The target was the leucine-responsive regulatory protein from Pseudomonadota, a bacterial transcription regulator. The site consisted mainly of an exposed beta strand, a neighbouring helix and the loops around them.

Target sequence: MSRKLEDLDRIDRQILRILQHAGRLPNVELARRVNLSPTPCLERVKRLEREGFIKEYVALLDPLKVHAGLVVYIQVSLTDTATEALEAFNKHLSSLEEVQECHMVAGGFDYLIKIRIKDMLGYRQFLGEKLASVPGVRETHTYVVIEEVKTDTSVAIPEPEPKSGKR

Starting minibinder, 81 residues: GVRVTIVPLPRGRARVRIEMPNGSSATVRLPKRDLDDDPELVARFAALRDKGPRAMDLYLDITEELAPQGKLLSLEITVVN

Co-folded model of the target and the binder:
Amino acid sequence: MSRKLEDLDRIDRQILRILQHAGRLPNVELARRVNLSPTPCLERVKRLEREGFIKEYVALLDPLKVHAGLVVYIQVSLTDTATEALEAFNKHLSSLEEVQECHMVAGGFDYLIKIRIKDMLGYRQFLGEKLASVPGVRETHTYVVIEEVKTDTSVAIPEPEPKSGKR
Amino acid sequence: GVRVTIVPLPRGRARVRIEMPNGSSATVRLPKRDLDDDPELVARFAALRDKGPRAMDLYLDITEELAPQGKLLSLEITVVN
Repeated sequence: MSRKLEDLDRIDRQILRILQHAGRLPNVELARRVNLSPTPCLERVKRLEREGFIKEYVALLDPLKVHAGLVVYIQVSLTDTATEALEAFNKHLSSLEEVQECHMVAGGFDYLIKIRIKDMLGYRQFLGEKLASVPGVRETHTYVVIEEVKTDTSVAIPEPEPKSGKR
Repeated sequence: GVRVTIVPLPRGRARVRIEMPNGSSATVRLPKRDLDDDPELVARFAALRDKGPRAMDLYLDITEELAPQGKLLSLEITVVN
């Protein structure tokens, strides 16, 4: 069984688009929006889940209401980039609740991380206690986010290729 | 020692930078009029030159006071271990 986007028809793709923005949408309403009866709609949703196109359902929180409104991005440079050092760093960062994103990057530094904390005091505590204390961290560069202009968890899903279209 | 520099920038902006002896630094940009209209703020930044290891924390305290007023245009921080 293939797990490829090319195997998804227009209806499958529309289900994915809708659910990215409304994961708790009742199946009857989802079916209505994609012009199916509820049973075949549910069968498609379960297949999309089973095949891994839908990984999980989560709630998105308002960060201000949970005192996590300050966002910073930190570039991290390590003194040693051998495999063991990278694996240890990955494991440590993966365990930290403040860390929303951690990316190993190619360039003039080794990692780009995004954290959410309450304020600059929280930032200084995180940096001193959880990041700068990590063996092998040589240097960090922080960019404080002034305004979150767009934060979107959805991904654009292309339409199927038309059969009669030219390249 | 601790170095603090204040530099005018185009389009009515200014940059205030702190450099610590260990190579750590921070840079804020803000409207130049906010410095021109507040010599006490300028004096607070300049006084950081005499604050030793506490200077970075005091610098960041000042920037946190400025942030709720919408006056910060950018803030960057470099920490060297």

All structures and binding changes here were predicted, not measured.

The binder's fourth strand paired with the target strand through backbone hydrogen bonds, while its third helix lay against target Met120 and Arg124. Each mutant was compared with the parent sequence, meaning the best design up to that point.

The first mutant changed binder Asp57 to Pro. This helix aspartate had formed a salt bridge and a backbone hydrogen bond with target Arg124. The mutant was a far poorer predicted binder and could not be placed reliably on the target. Proline has neither a charge nor a backbone NH, and its rigid ring may have distorted the helix.

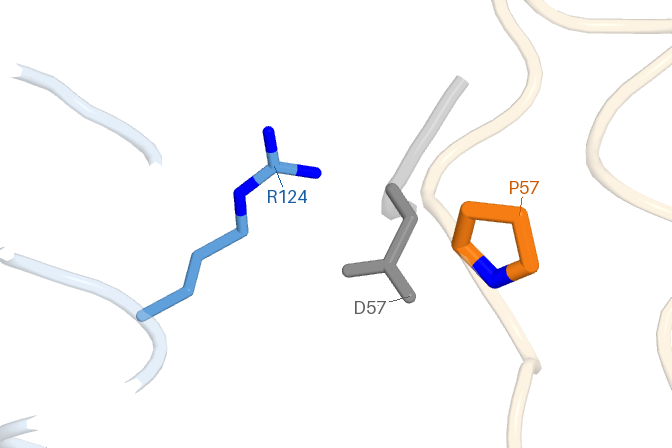
Asp57 to Pro, overlaid on the parent's pose near target Arg124, with the old side chain gray, the new one orange and the target blue. Throughout, dashed lines are the polar contacts of just the one model drawn; some don't hold up in repeat predictions, and the text doesn't count them.

Next, binder Glu64 to Asp and Glu76 to Asp shortened two acidic side chains. Glu64, in the helix, had rested on target Met120 near the like-charged Asp119, and Glu76, in the strand, on target Tyr143. The pair came out far behind in the prediction, with no dependable model of the complex. Aspartate's low strand propensity might have mattered at position 76, but neither change was tested alone.

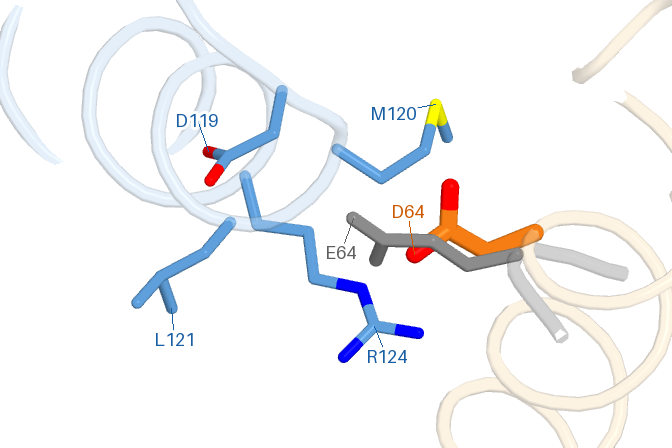
Glu64 to Asp, with target Asp119, Met120, Leu121 and Arg124.

Binder Val79 to His altered a strand residue that touched target Leu127 and paired with the backbone of Thr140. This mutant ranked higher and became the parent sequence. Histidine kept both interactions, while binder Thr78 and Val80 eased away from target Glu139, so the contacts did not explain the gain.

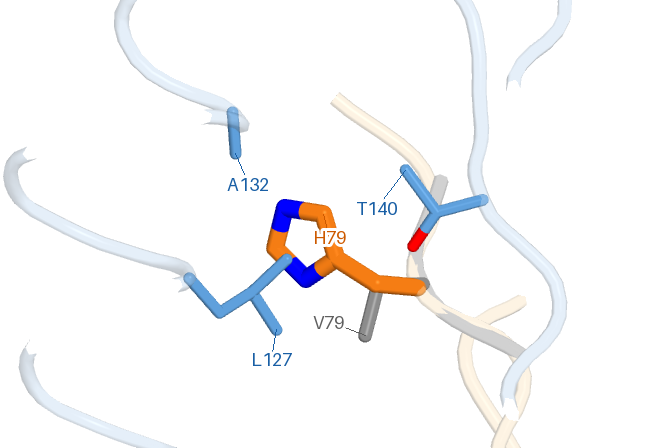
Val79 to His, with target Leu127, Ala132 and Thr140.

Binder Ala67 to Leu and Pro68 to Glu changed two helix residues that had no consistent contact with the target. The result was a better predicted binder, and both changes were carried forward. Leu67 grazed target Leu70, Val144 and Ile146, whereas Glu68 found no regular partner. Extra hydrophobic surface could have helped, as could removing a proline from a helix.

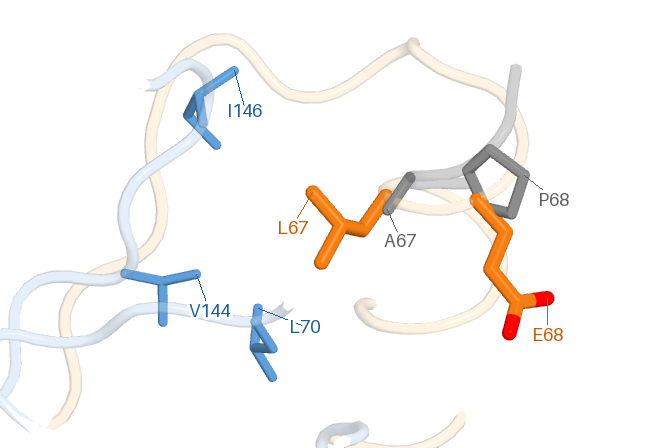
Ala67 to Leu and Pro68 to Glu, with target Leu70, Val144 and Ile146.

In the binder strand, Leu73 to Met replaced a residue that only brushed target Ile146. The ranking hardly moved, and leucine stayed. Methionine made the same marginal contact, suggesting that this side chain contributed little to the interface.

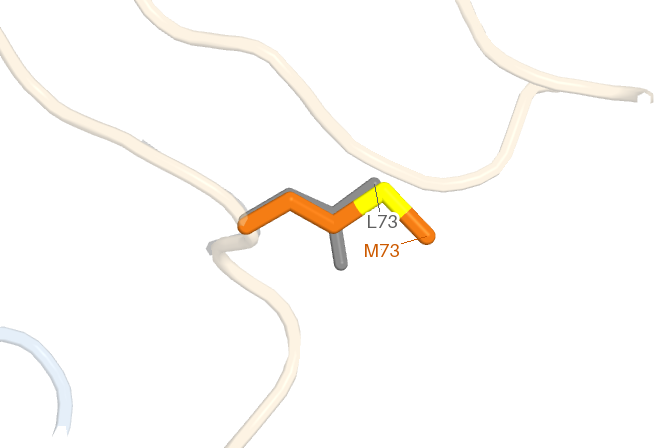
Leu73 to Met, with no target residue near enough to draw.

Binder Glu64 to Met was combined with Leu75 to Ile. In the parent sequence, Glu64 both touched target Met120 and hydrogen-bonded to its backbone. Leu75 lay against target Met120 and Val144, pairing with the latter's backbone. The mutant ranked lower. Met64 contacted target Asp119 and Met120 without the hydrogen bond, and Ile75 held Val144 but lost Met120. Either loss could have been responsible.

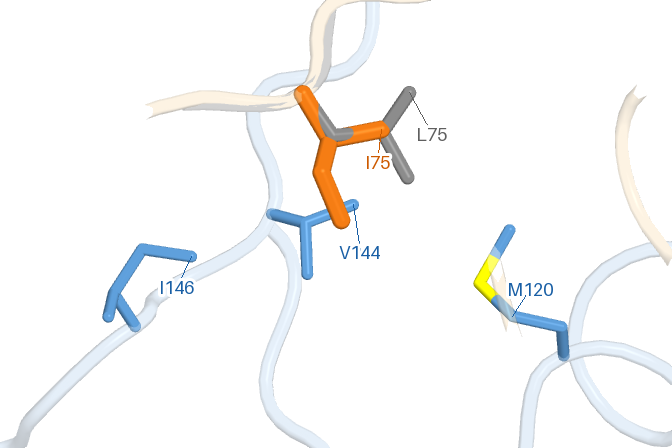
Leu75 to Ile, with target Met120, Val144 and Ile146.

Another mutant joined binder Glu64 to His, beside target Met120, with Thr78 to Ile, where threonine had hydrogen-bonded to target His141. It came out about level and was set aside. His64 rested on target Asp119 and Met120, and Ile78 on Glu139 and His141, with both hydrogen bonds gone. Binder Leu72 and Val80 settled against target Ile146 and Glu139 respectively, while Leu75 left Met120. Gains and losses may have cancelled.

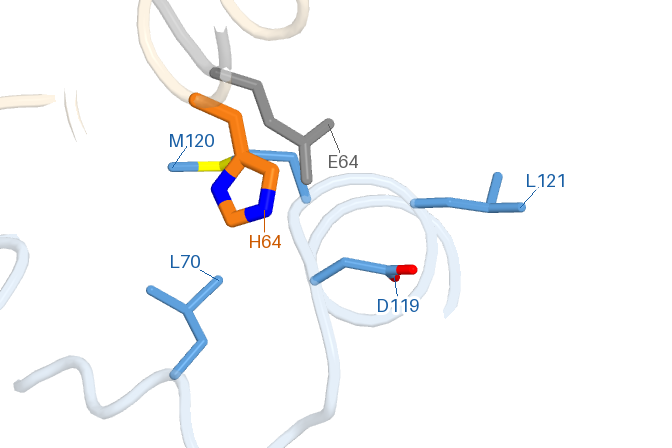
Glu64 to His, with target Leu70, Asp119, Met120 and Leu121.

Binder Glu64 to Val, again at the Met120 contact, came with Asn81 to Phe. The terminal asparagine had touched target Ala132 and hydrogen-bonded to the backbones of Ala132, Val137 and Arg138. This was a poorer predicted binder. Phe81 spread over target Leu127, Ala132 and Val137 through Thr140, but kept only the backbone bond to Arg138. Val64 touched Met120 without a hydrogen bond, and binder Leu75 lost its Met120 contact. Broader packing apparently did not repay these losses.

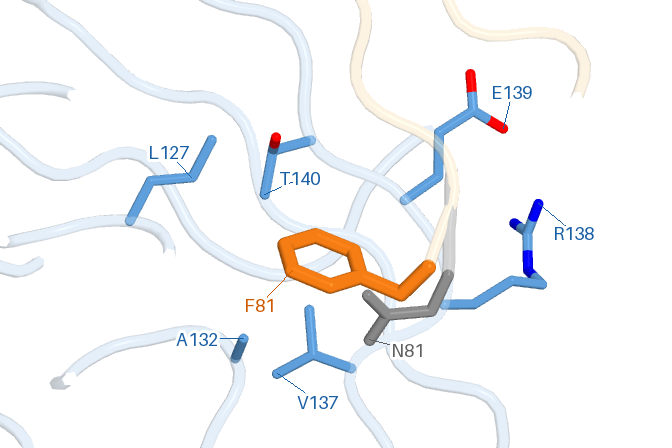
Asn81 to Phe, with target Leu127, Ala132 and Val137 through Thr140.

Binder Glu64 to Asp, next to target Asp119 and Met120, was then paired with Leu72 to Asp, in a loop where leucine lightly touched target Ile146. The mutant came out behind in the prediction. Asp64 preserved the glutamate's interactions, but Asp72 had no lasting contact, hinting that a charge was unsuited to that hydrophobic spot.

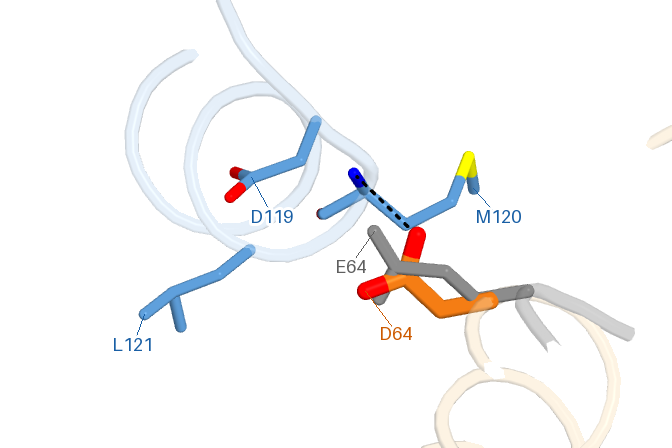
Glu64 to Asp, with target Asp119, Met120 and Leu121.

Binder Thr78 to Asn changed the strand residue hydrogen-bonded to target His141. It ranked about the same, so threonine remained. Asparagine kept the bond and added some packing against the histidine, probably serving as an equivalent small polar partner.

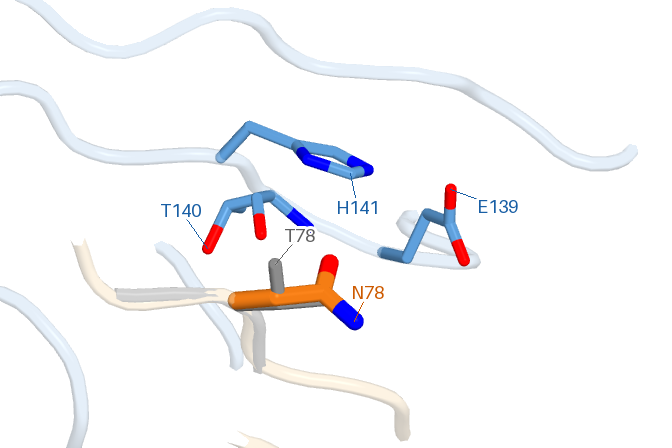
Thr78 to Asn, with target Glu139, Thr140 and His141.

Binder Glu64 to Arg and Ile77 to Arg came together. Glu64 had bonded to the target's Met120 backbone, while Ile77 lay on target Tyr123 and paired with Thr142. The prediction put this mutant behind. Arg64 touched target Met120 and Leu121, with no backbone bond and no salt bridge to Asp119. Arg77 retained the isoleucine's contacts and added a hydrogen bond to Tyr123. Elsewhere in the binder, Leu67 reached Met120, but Asp57 lost its backbone bond to Arg124 and Asn81 its packing on Ala132. The lost bonds, or a charge at the largely hydrophobic site around position 77, may have been the cost.

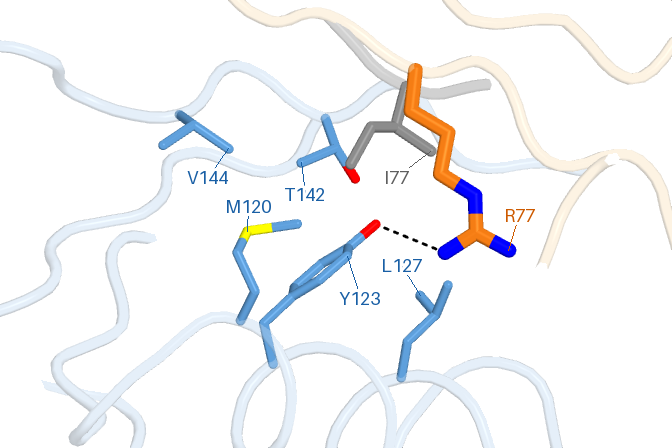
Ile77 to Arg, with target Met120, Tyr123, Leu127, Thr142 and Val144.

Binder Asp57 to Asn changed a salt-bridge partner of target Arg124, and the accompanying Val80 to Leu changed a strand residue that skimmed target Arg138 and Glu139. The pair was roughly tied with the parent sequence and was not kept. Asn57 lost the salt bridge but kept the backbone bond and lay against Arg124. Leu80 rested on Glu139, and binder Ile77 gained packing on target Thr142. The charge at position 57 seemed dispensable, unless the new packing compensated.

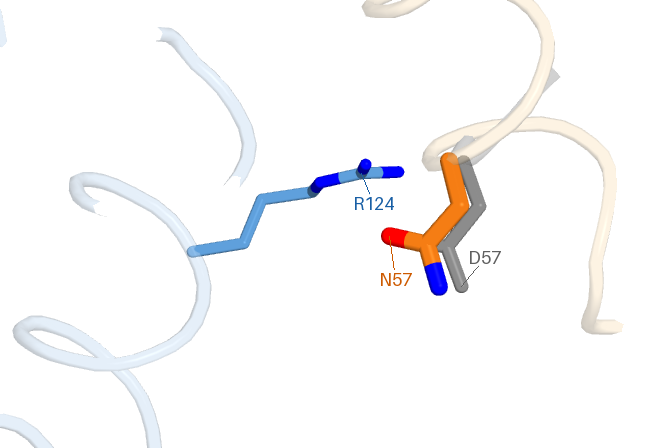
Asp57 to Asn, with target Arg124.

Binder Leu72 to Gln, made alone, replaced the loop residue at the edge of target Ile146. It ranked lower. Glutamine made no persistent contact, which suggested that even an uncharged polar group was a poor match for the isoleucine.

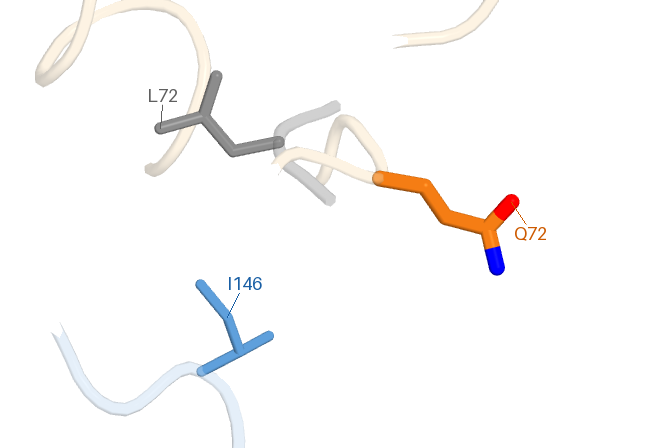
Leu72 to Gln, with target Ile146.

Binder Glu64 to Asp and Leu72 to Val revisited the contacts with target Met120 and Ile146. This mutant came out ahead in the prediction and became the parent sequence. Asp64 kept the bond to the Met120 backbone, and Val72 sat against Ile146. Binder Leu67 and Ile77 gained packing on target Met120 and Thr142 respectively, although Asp57 lost its backbone bond to Arg124. The earlier Asp64/Asp72 mutant differed only at position 72, so valine was favored over aspartate there, probably for its hydrophobic contact. Whether Asp64 itself helped remained unresolved.

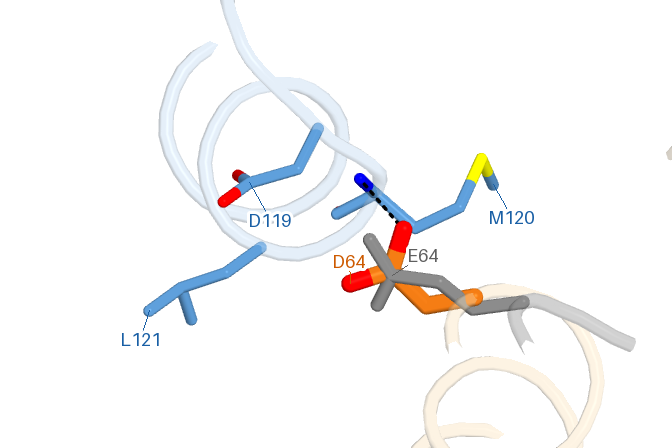
Glu64 to Asp, with target Asp119, Met120 and Leu121.

Binder Glu76 to Val changed the strand residue lying on target Tyr143. Predicted binding was essentially unchanged, and glutamate stayed. Valine covered the same tyrosine, so this contact apparently needed no charge.

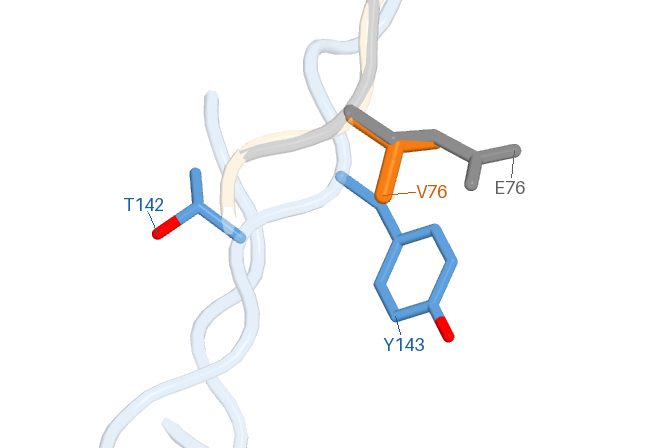
Glu76 to Val, with target Thr142 and Tyr143.

The best design overall carried Glu64 to Asp, Ala67 to Leu, Pro68 to Glu, Leu72 to Val and Val79 to His. It was a far better predicted binder than the start, with a confidently modelled interface.

Final sequence: GVRVTIVPLPRGRARVRIEMPNGSSATVRLPKRDLDDDPELVARFAALRDKGPRAMDLYLDITDELLEQGKVLSLEITHVN

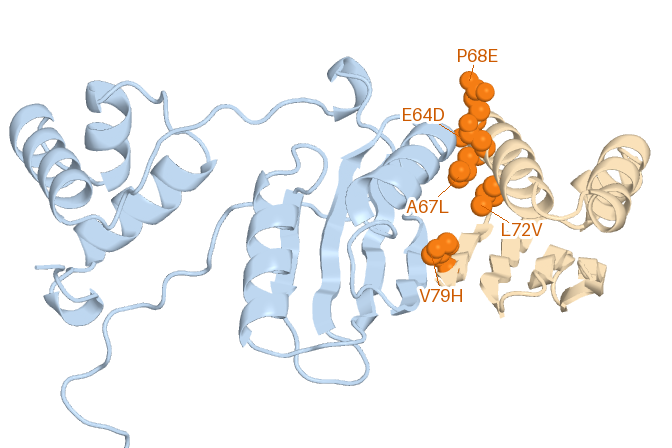
The final complex, with the target pale blue, the binder pale orange and side chains that differ from the start as orange spheres.

For this target, the predictions favored a binder whose residues 75, 77, 79 and 81 paired with the backbone of target Val144, Thr142, Thr140 and Arg138. The preferred side chains were hydrophobic Leu75 on target Met120 and Val144, Ile77 on Tyr123, histidine over valine at 79 beside Leu127, and an amide at 81 to bond with the target backbone. Position 76 accepted glutamate or valine, and 78 accepted threonine or asparagine against target His141.

Outside that strand, they favored binder Asp57, Leu60 and Asp61 around target Arg124, an acid at 64 bonding to the Met120 backbone despite nearby Asp119, Leu67 against Met120 and Val144, and a hydrophobic residue at 72 against Ile146. The clearest things to avoid were proline at 57 and polar residues at 72. Ile75, Asp76, Arg77 and Phe81 were also suspect in the binder, though each was tested only alongside a change at position 64.